# Reading a minibinder interface with TraD

The target is the conjugal transfer protein TraD from Xanthomonadaceae, and the sequence used here may represent one domain of it. The site is largely helical, with nonpolar side chains lying among charged and polar ones. All structures and binding outcomes below are predictions, with no affinity measurements behind them.

Target sequence: MSKKKLLSERIKETEKHLLQLKAQEKLKVQKEKSRAAAAEKRQQFAQAWKLTREKDAHRKIQLGGIVIAVGADKLDPAELCGLLLTALRNLPADRLPALKEIGISYFEERKTARQTQ

Starting binder, 76 residues: SRAQFAFLARVILLALLPSGEEAAYWARRFTEARTEEEFDRVLEEARRRYPSLRSEDGEVLIRVLRKLWRAARREQ

The predicted pose of the binder on its target:
Amino acid sequence: MSKKKLLSERIKETEKHLLQLKAQEKLKVQKEKSRAAAAEKRQQFAQAWKLTREKDAHRKIQLGGIVIAVGADKLDPAELCGLLLTALRNLPADRLPALKEIGISYFEERKTARQTQ
Amino acid sequence: SRAQFAFLARVILLALLPSGEEAAYWARRFTEARTEEEFDRVLEEARRRYPSLRSEDGEVLIRVLRKLWRAARREQ
């Protein structure tokens, strides 16, 4: 066969190889963009999770502060849990205003005692 | 402290007694007790008047009340 036929076959093989390389490059760029987007999303979730944990920790510290302020920290954790469950089981909703009044009175009395010292 | 006990006792007794006035009265009675014997006499008197203090839940809450009373006494 002539050199023209052999040369034209080599040109087509080179063109096919170029198209394959271009396809590989597009796929690589697409994978890199997808990985970058996933990494950014993971970073956004990590930041949101950190803020949630910080809010949870603050709330726990506030609640623990109340336990200590009223002297209920003298109970071990199982005793405190039993107290709360048993008391709540026996306190219907219509007694919540009386509970609130007791709590306000205690913190007002505690505040006054500290100011006179 | 004794002041802390008085308020905790009111809350505990509010769960067991018919009214806030009764809870306040008996909390004062327990707070004024200075010995285990005085505490037991107050408790016995209250248990005769209120069936709730003889219940299973009443026994649990009274056990907590006594522990808190003992702790408040030690702080004096």

The binder meets the target mainly through two helices. Helix 1 lies against a surface that includes target Val70, Leu99, Ile102 and Tyr106, while helix 4 runs past target Lys74, Leu75, Glu79, Thr86 and Arg89. Every mutation is in the binder. Each variant is built from and compared with the reference, meaning the best design so far, which at first is the starting binder.

## 1. Lys67Arg and Ala71Ser

Are Lys67Arg and Ala71Ser a good idea or a bad idea for binding? Neither, really: predicted binding holds steady, and the reference stays.

On helix 4, binder Lys67 rests against target Leu75 and forms a salt bridge with target Glu79. Arginine, also long and positive, does the same and adds a hydrogen bond to the backbone of target Lys74. Binder Ser71 only grazes that lysine, which alanine contacted more fully. The changes may be minor, or they may cancel.

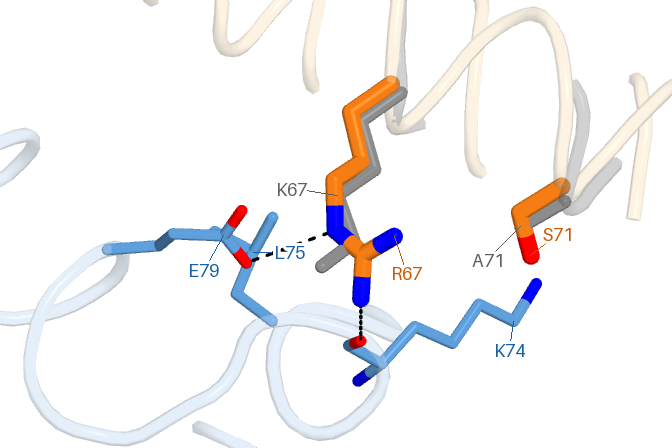
Lys67Arg and Ala71Ser with target Lys74, Leu75 and Glu79, showing old side chains in gray, new ones in orange and target residues in blue. Throughout, dashed lines are the polar contacts of just the one model drawn; the text counts only contacts that most of the models share.

## 2. Ala15Glu and Glu75Tyr

Do Ala15Glu and Glu75Tyr make this a better binder? No, they are predicted to make it far worse, and both are discarded.

In the reference, binder Ala15 nestles against target Ala87 and Leu91, and binder Glu75 pairs with target Lys74. The variant cannot be placed reliably on the target. Tyrosine removes the charge behind that pairing, and glutamate at position 15 plausibly forces a larger, charged group into a tight nonpolar spot.

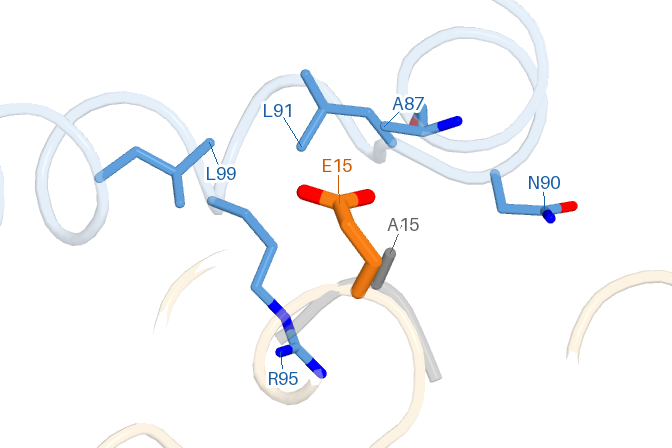
Ala15Glu with target Ala87, Asn90, Leu91, Arg95 and Leu99.

## 3. Arg10Pro and Leu17Ile

Does the variant with Arg10Pro and Leu17Ile lose affinity? Yes, predicted affinity falls, so the reference stands.

Binder Pro10 still meets target Ile102, but loop residue 17 loses its backbone hydrogen bond to target Arg95. Binder Gln4 also lets go of target Tyr106, and binder Leu8 of target Val70, although binder Leu61 gains target Ala87. Proline lacks the backbone NH that helices use for hydrogen bonding, so it may distort helix 1.

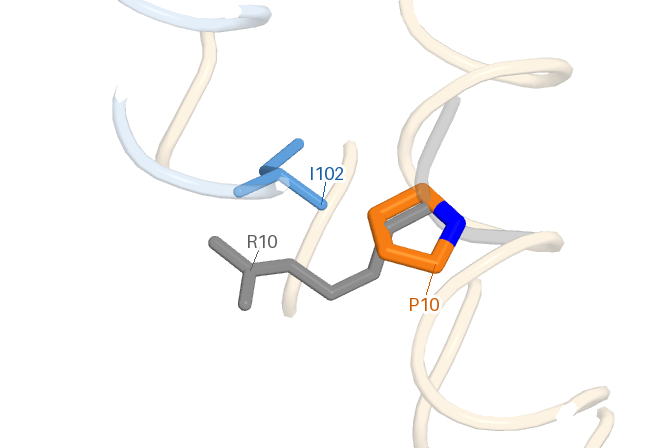
Arg10Pro with target Ile102.

## 4. Val11Ala and Ser19Thr

Would you expect a better or a worse binder from Val11Ala and Ser19Thr? A better one is predicted, and this variant becomes the reference.

On helix 1, binder Val11 presses against target Leu99 and Ile102, which the smaller alanine only brushes. Binder loop residue 19 hardly reaches target Arg95 as either serine or threonine. Elsewhere, binder Leu61 gains contact with target Ala87. Less bulk may let the helices settle more comfortably, though neither mutation is tested alone.

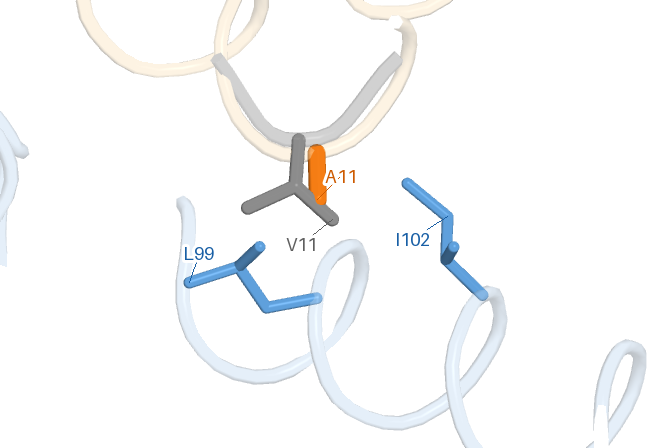
Val11Ala with target Leu99 and Ile102.

## 5. Arg10Leu and Asp57Ala

Is pairing Arg10Leu with Asp57Ala a good idea or a bad one? A bad one: predicted binding drops sharply, and the pair is left behind.

Binder Asp57, on helix 4, forms a salt bridge with target Arg89, hydrogen bonds to target Asn90 and lies against target Thr86. Alanine offers neither charge nor a polar side chain, and it makes only faint contact. Binder Leu61 also loses target Ala87. Since binder Leu10 keeps target Ile102, the missing aspartate is the likelier cause.

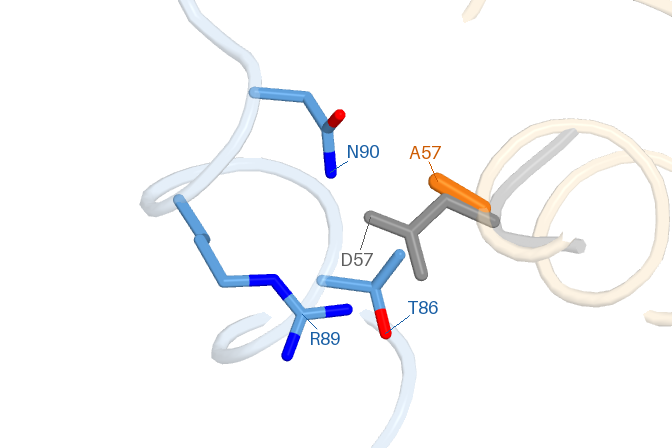
Asp57Ala with target Thr86, Arg89 and Asn90.

## 6. Leu17Ala and Asp57Glu

Do Leu17Ala and Asp57Glu improve the binder? No, it is computed to be far worse, and neither is kept.

Binder Ala17 preserves the backbone hydrogen bond to target Arg95. Binder Glu57 still reaches target Thr86 and Asn90, but loses the salt bridge to target Arg89 despite retaining its charge. Binder Val60 and Leu61 lose target Thr86 and Ala87, respectively. This suggests that length matters here, with an extra methylene misplacing the carboxylate.

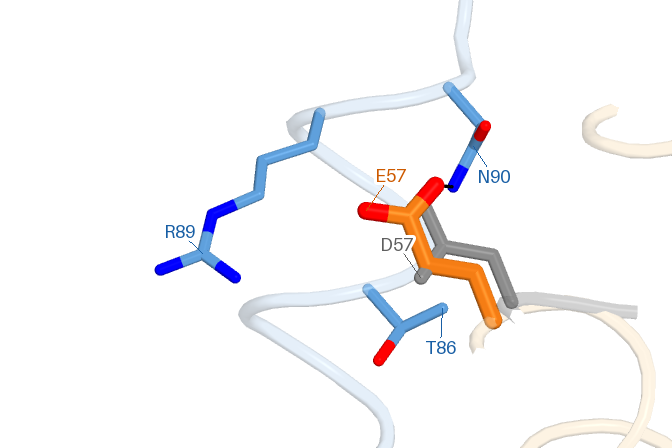
Asp57Glu with target Thr86, Arg89 and Asn90.

## 7. Phe7Arg and Lys67Leu

Do Phe7Arg and Lys67Leu cost the binder affinity? Yes, a large loss is predicted, and the reference is unchanged.

Binder Phe7 normally spreads its ring across target Ser105, Tyr106 and Glu109, while binder Lys67 pairs with target Glu79. Arginine replaces the ring with a flexible, charged chain, and leucine cannot form a salt bridge. Both helices may suffer, but no dependable model of the complex emerges to show how.

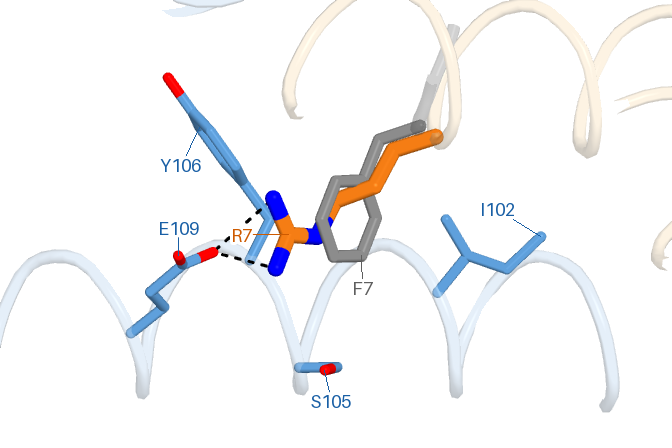
Phe7Arg with target Ile102, Ser105, Tyr106 and Glu109.

## 8. Phe7Pro and Asp57Thr

Do Phe7Pro and Asp57Thr give a better or a worse binder? A much worse one is predicted, so both are dropped.

Binder Pro7 retains only target Tyr106 from the ring's former neighbors. Binder Thr57 touches target Asn90 but lacks aspartate's hydrogen bond and salt bridge. Binder Gln4 also loses target Tyr106, and binder Ala15 loses target Ala87, which would fit a disturbance along helix 1.

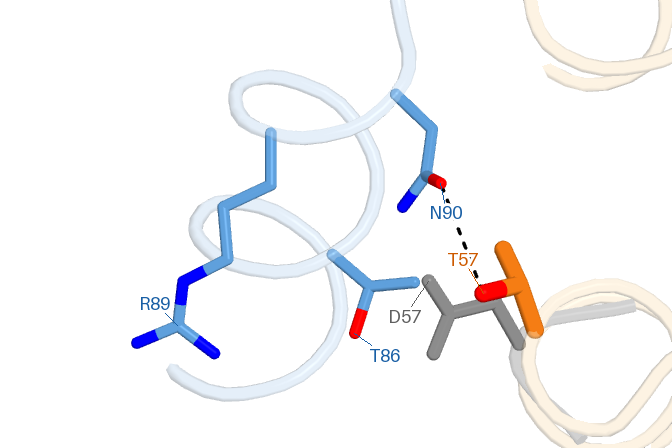
Asp57Thr with target Thr86, Arg89 and Asn90.

## 9. Val64Ala and Leu65Ile

Val64Ala with Leu65Ile: good idea or bad idea? A good idea, as predicted affinity rises. Both join Val11Ala and Ser19Thr in the reference.

On helix 4, binder Val64 contacts target Leu75 and Leu83, whereas alanine keeps only the latter. Binder residue 65 has no lasting target contact in either form. Binder Leu8 now reaches target Ala72, and binder Leu61 reaches target Leu83. A smaller side chain may again let others seat better, although isoleucine could contribute through the binder's own fold.

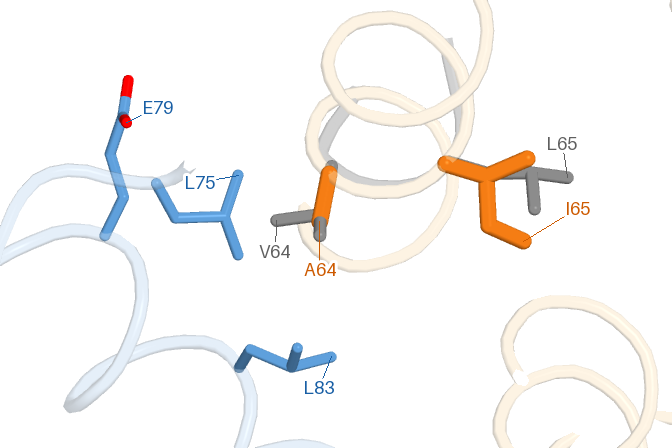
Val64Ala and Leu65Ile with target Leu75, Glu79 and Leu83.

## 10. Phe7Ser and Asp57Thr

Do Phe7Ser and Asp57Thr make a better binder? No, predicted binding is far weaker, and the reference holds.

Binder Ser7 meets target Tyr106 but no longer target Ser105 or Glu109, probably because it is too small. Binder Thr57 sits against target Thr86 and Asn90 without aspartate's polar bonds, and binder Ala15 loses contact with that asparagine. Either mutation could account for the decline.

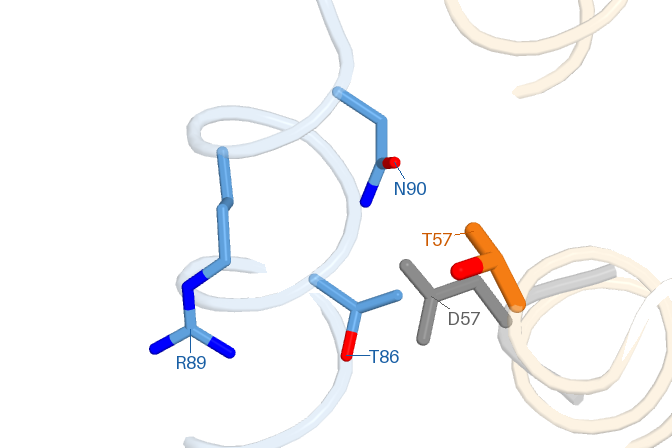
Asp57Thr with target Thr86, Arg89 and Asn90.

## 11. Gln4Val and Leu14Arg

Does the variant with Gln4Val and Leu14Arg lose affinity? Yes, computed affinity falls steeply, and the variant is set aside.

In the reference, binder Gln4 hydrogen bonds to target Tyr106 and the backbone of target Ala69. Binder Leu14 lies among target Ala98, Leu99 and Ile102. Valine's side chain cannot hydrogen bond, and arginine brings positive charge to a nonpolar patch near target Arg95. Both are plausible causes, but the variant's binding geometry is uncertain.

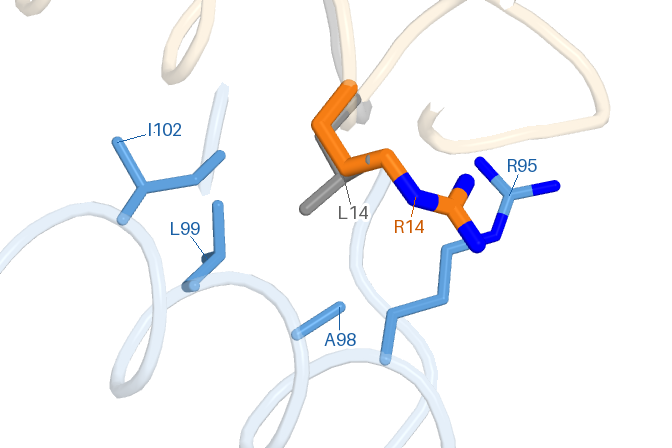
Leu14Arg with target Arg95, Ala98, Leu99 and Ile102.

## 12. Phe7Val and Lys67Phe

Would you judge the binder better or worse with Phe7Val and Lys67Phe? It is predicted to be far worse, and neither carries forward.

The variant has no trustworthy bound arrangement, so the old contacts are the only guide. Valine is nonpolar but probably too short to cover target Ser105, Tyr106 and Glu109. Phenylalanine at binder position 67 might suit target Leu75, yet leaves target Glu79 without its positive partner.

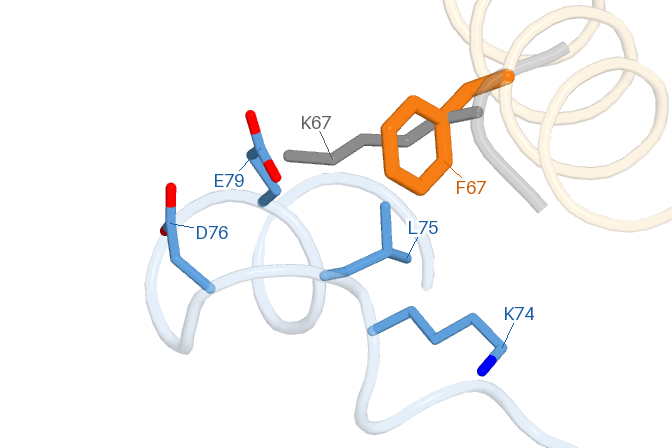
Lys67Phe with target Lys74, Leu75, Asp76 and Glu79.

## 13. Leu68Lys and Glu75Arg

Are Leu68Lys and Glu75Arg good or bad for binding? Bad: modelled binding drops heavily, and the reference remains.

On helix 4, binder Leu68 makes a nonpolar contact with target Leu75, and binder Glu75 pairs with target Lys74. Both mutations bring positive charge toward that lysine, and binder Lys68 may be costly to shield from water. Where the variant would sit is unclear, so this explanation is tentative.

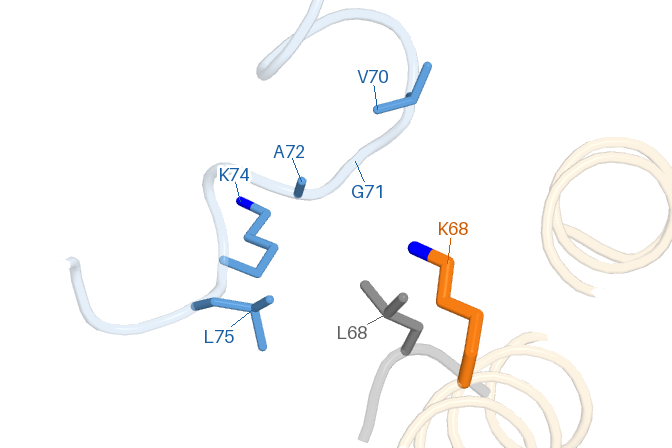
Leu68Lys with target Val70, Gly71, Ala72, Lys74 and Leu75.

## 14. Arg10His and Glu75Lys

Do Arg10His and Glu75Lys make this binder better? No, it is predicted to be about the same, and the reference is retained.

Binder His10 keeps contact with target Ile102, while binder Lys75 gives up the salt bridge to target Lys74. Binder Phe7 gains target Ile102 as binder Leu8 loses target Ala72. The salt bridge thus seems dispensable, which points to Ala15Glu and Leu68Lys as the likelier problems in variants 2 and 13.

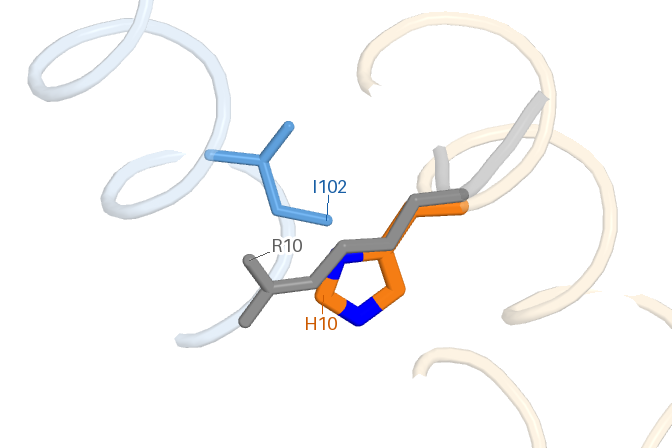
Arg10His with target Ile102.

## 15. Ala3Leu and Gly20Val

Does the variant with Ala3Leu and Gly20Val lose affinity? No, it gains predicted affinity and becomes the reference.

Binder Ala3 makes no sustained contact, but leucine reaches target Tyr106 and Glu109, extending the surface covered by binder Phe7. Binder Gln4 meanwhile loses its hydrogen bond to that tyrosine. On helix 2, binder Val20 just skims target Arg95 and Ala98, where glycine had no regular contact. Leucine's added coverage is the more evident explanation, though valine may share the credit.

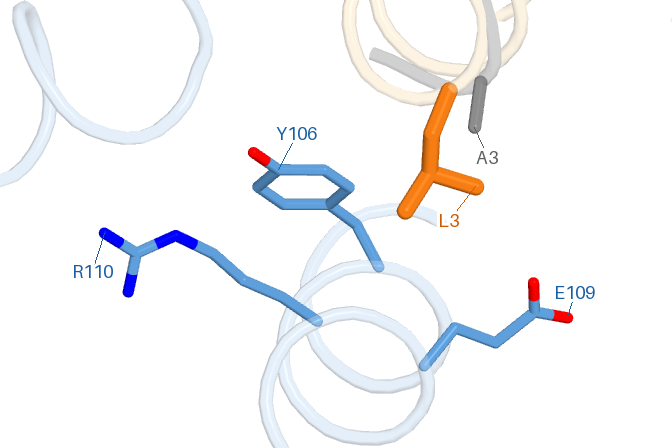
Ala3Leu with target Tyr106, Glu109 and Arg110.

## 16. Phe7Leu and Leu17Asp

Do Phe7Leu and Leu17Asp turn this into a better or a worse binder? A far worse one, by prediction, and both are rejected.

Binder Leu7 keeps target Tyr106 and picks up target Ile102, but leaves target Ser105 and Glu109. Binder Leu3 loses target Tyr106, and binder Leu14 loses target Ala98 and Ile102. Binder Gln4 regains its hydrogen bond and binder Ala64 gains contact with target Leu83, apparently without compensating. Binder Asp17 preserves the backbone bond to target Arg95, so the missing ring is the stronger suspect, although the new charge may also matter.

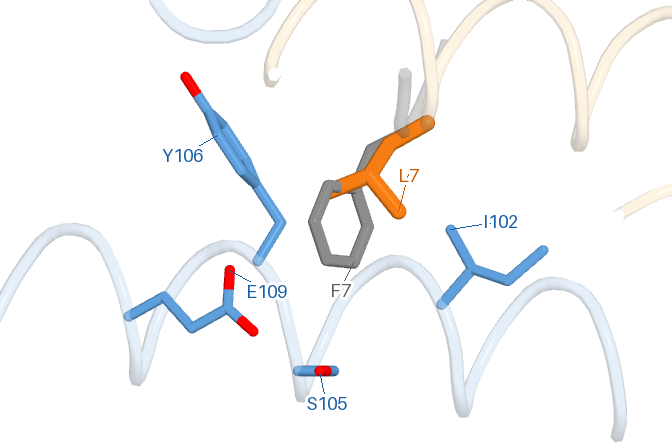
Phe7Leu with target Ile102, Ser105, Tyr106 and Glu109.

## What TraD wants from a binder

The best design is variant 15, which carries Ala3Leu, Val11Ala, Ser19Thr, Gly20Val, Val64Ala and Leu65Ile. It is predicted to bind far better than the start, and its interface is modelled with confidence.

Final sequence: SRLQFAFLARAILLALLPTVEEAAYWARRFTEARTEEEFDRVLEEARRRYPSLRSEDGEVLIRAIRKLWRAARREQ

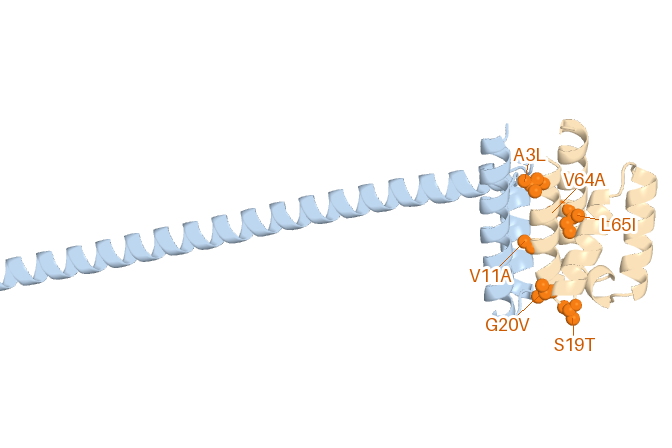
The whole final complex, with the target pale blue, the binder pale orange and side chains that differ from the start as orange spheres.

Because the mutations come in pairs, preferences at single positions are inferences. On binder helix 1, the predictions favor phenylalanine at 7 and leucine at 3 around target Tyr106, with glutamine at 4 bonding to the backbone of target Ala69. They favor leucine at 14 against target Ala98, Leu99 and Ile102, and small alanines at 11 and 15. The loop that follows holds target Arg95 through its backbone.

On binder helix 4, they favor aspartate at 57 for target Arg89 and Asn90, and lysine or arginine at 67 for target Glu79. Nonpolar side chains at 60, 61 and 68 cover target Leu75, Leu83, Thr86 and Ala87, with alanine preferred at 64. Binder positions 10 and 75 appear to allow some variation.

The predictions argue against proline within helix 1, charge at binder positions 14, 15 and 68, and a nonpolar residue at 67. They also discourage replacing binder Phe7 or Asp57, even with relatives as close as leucine and glutamate.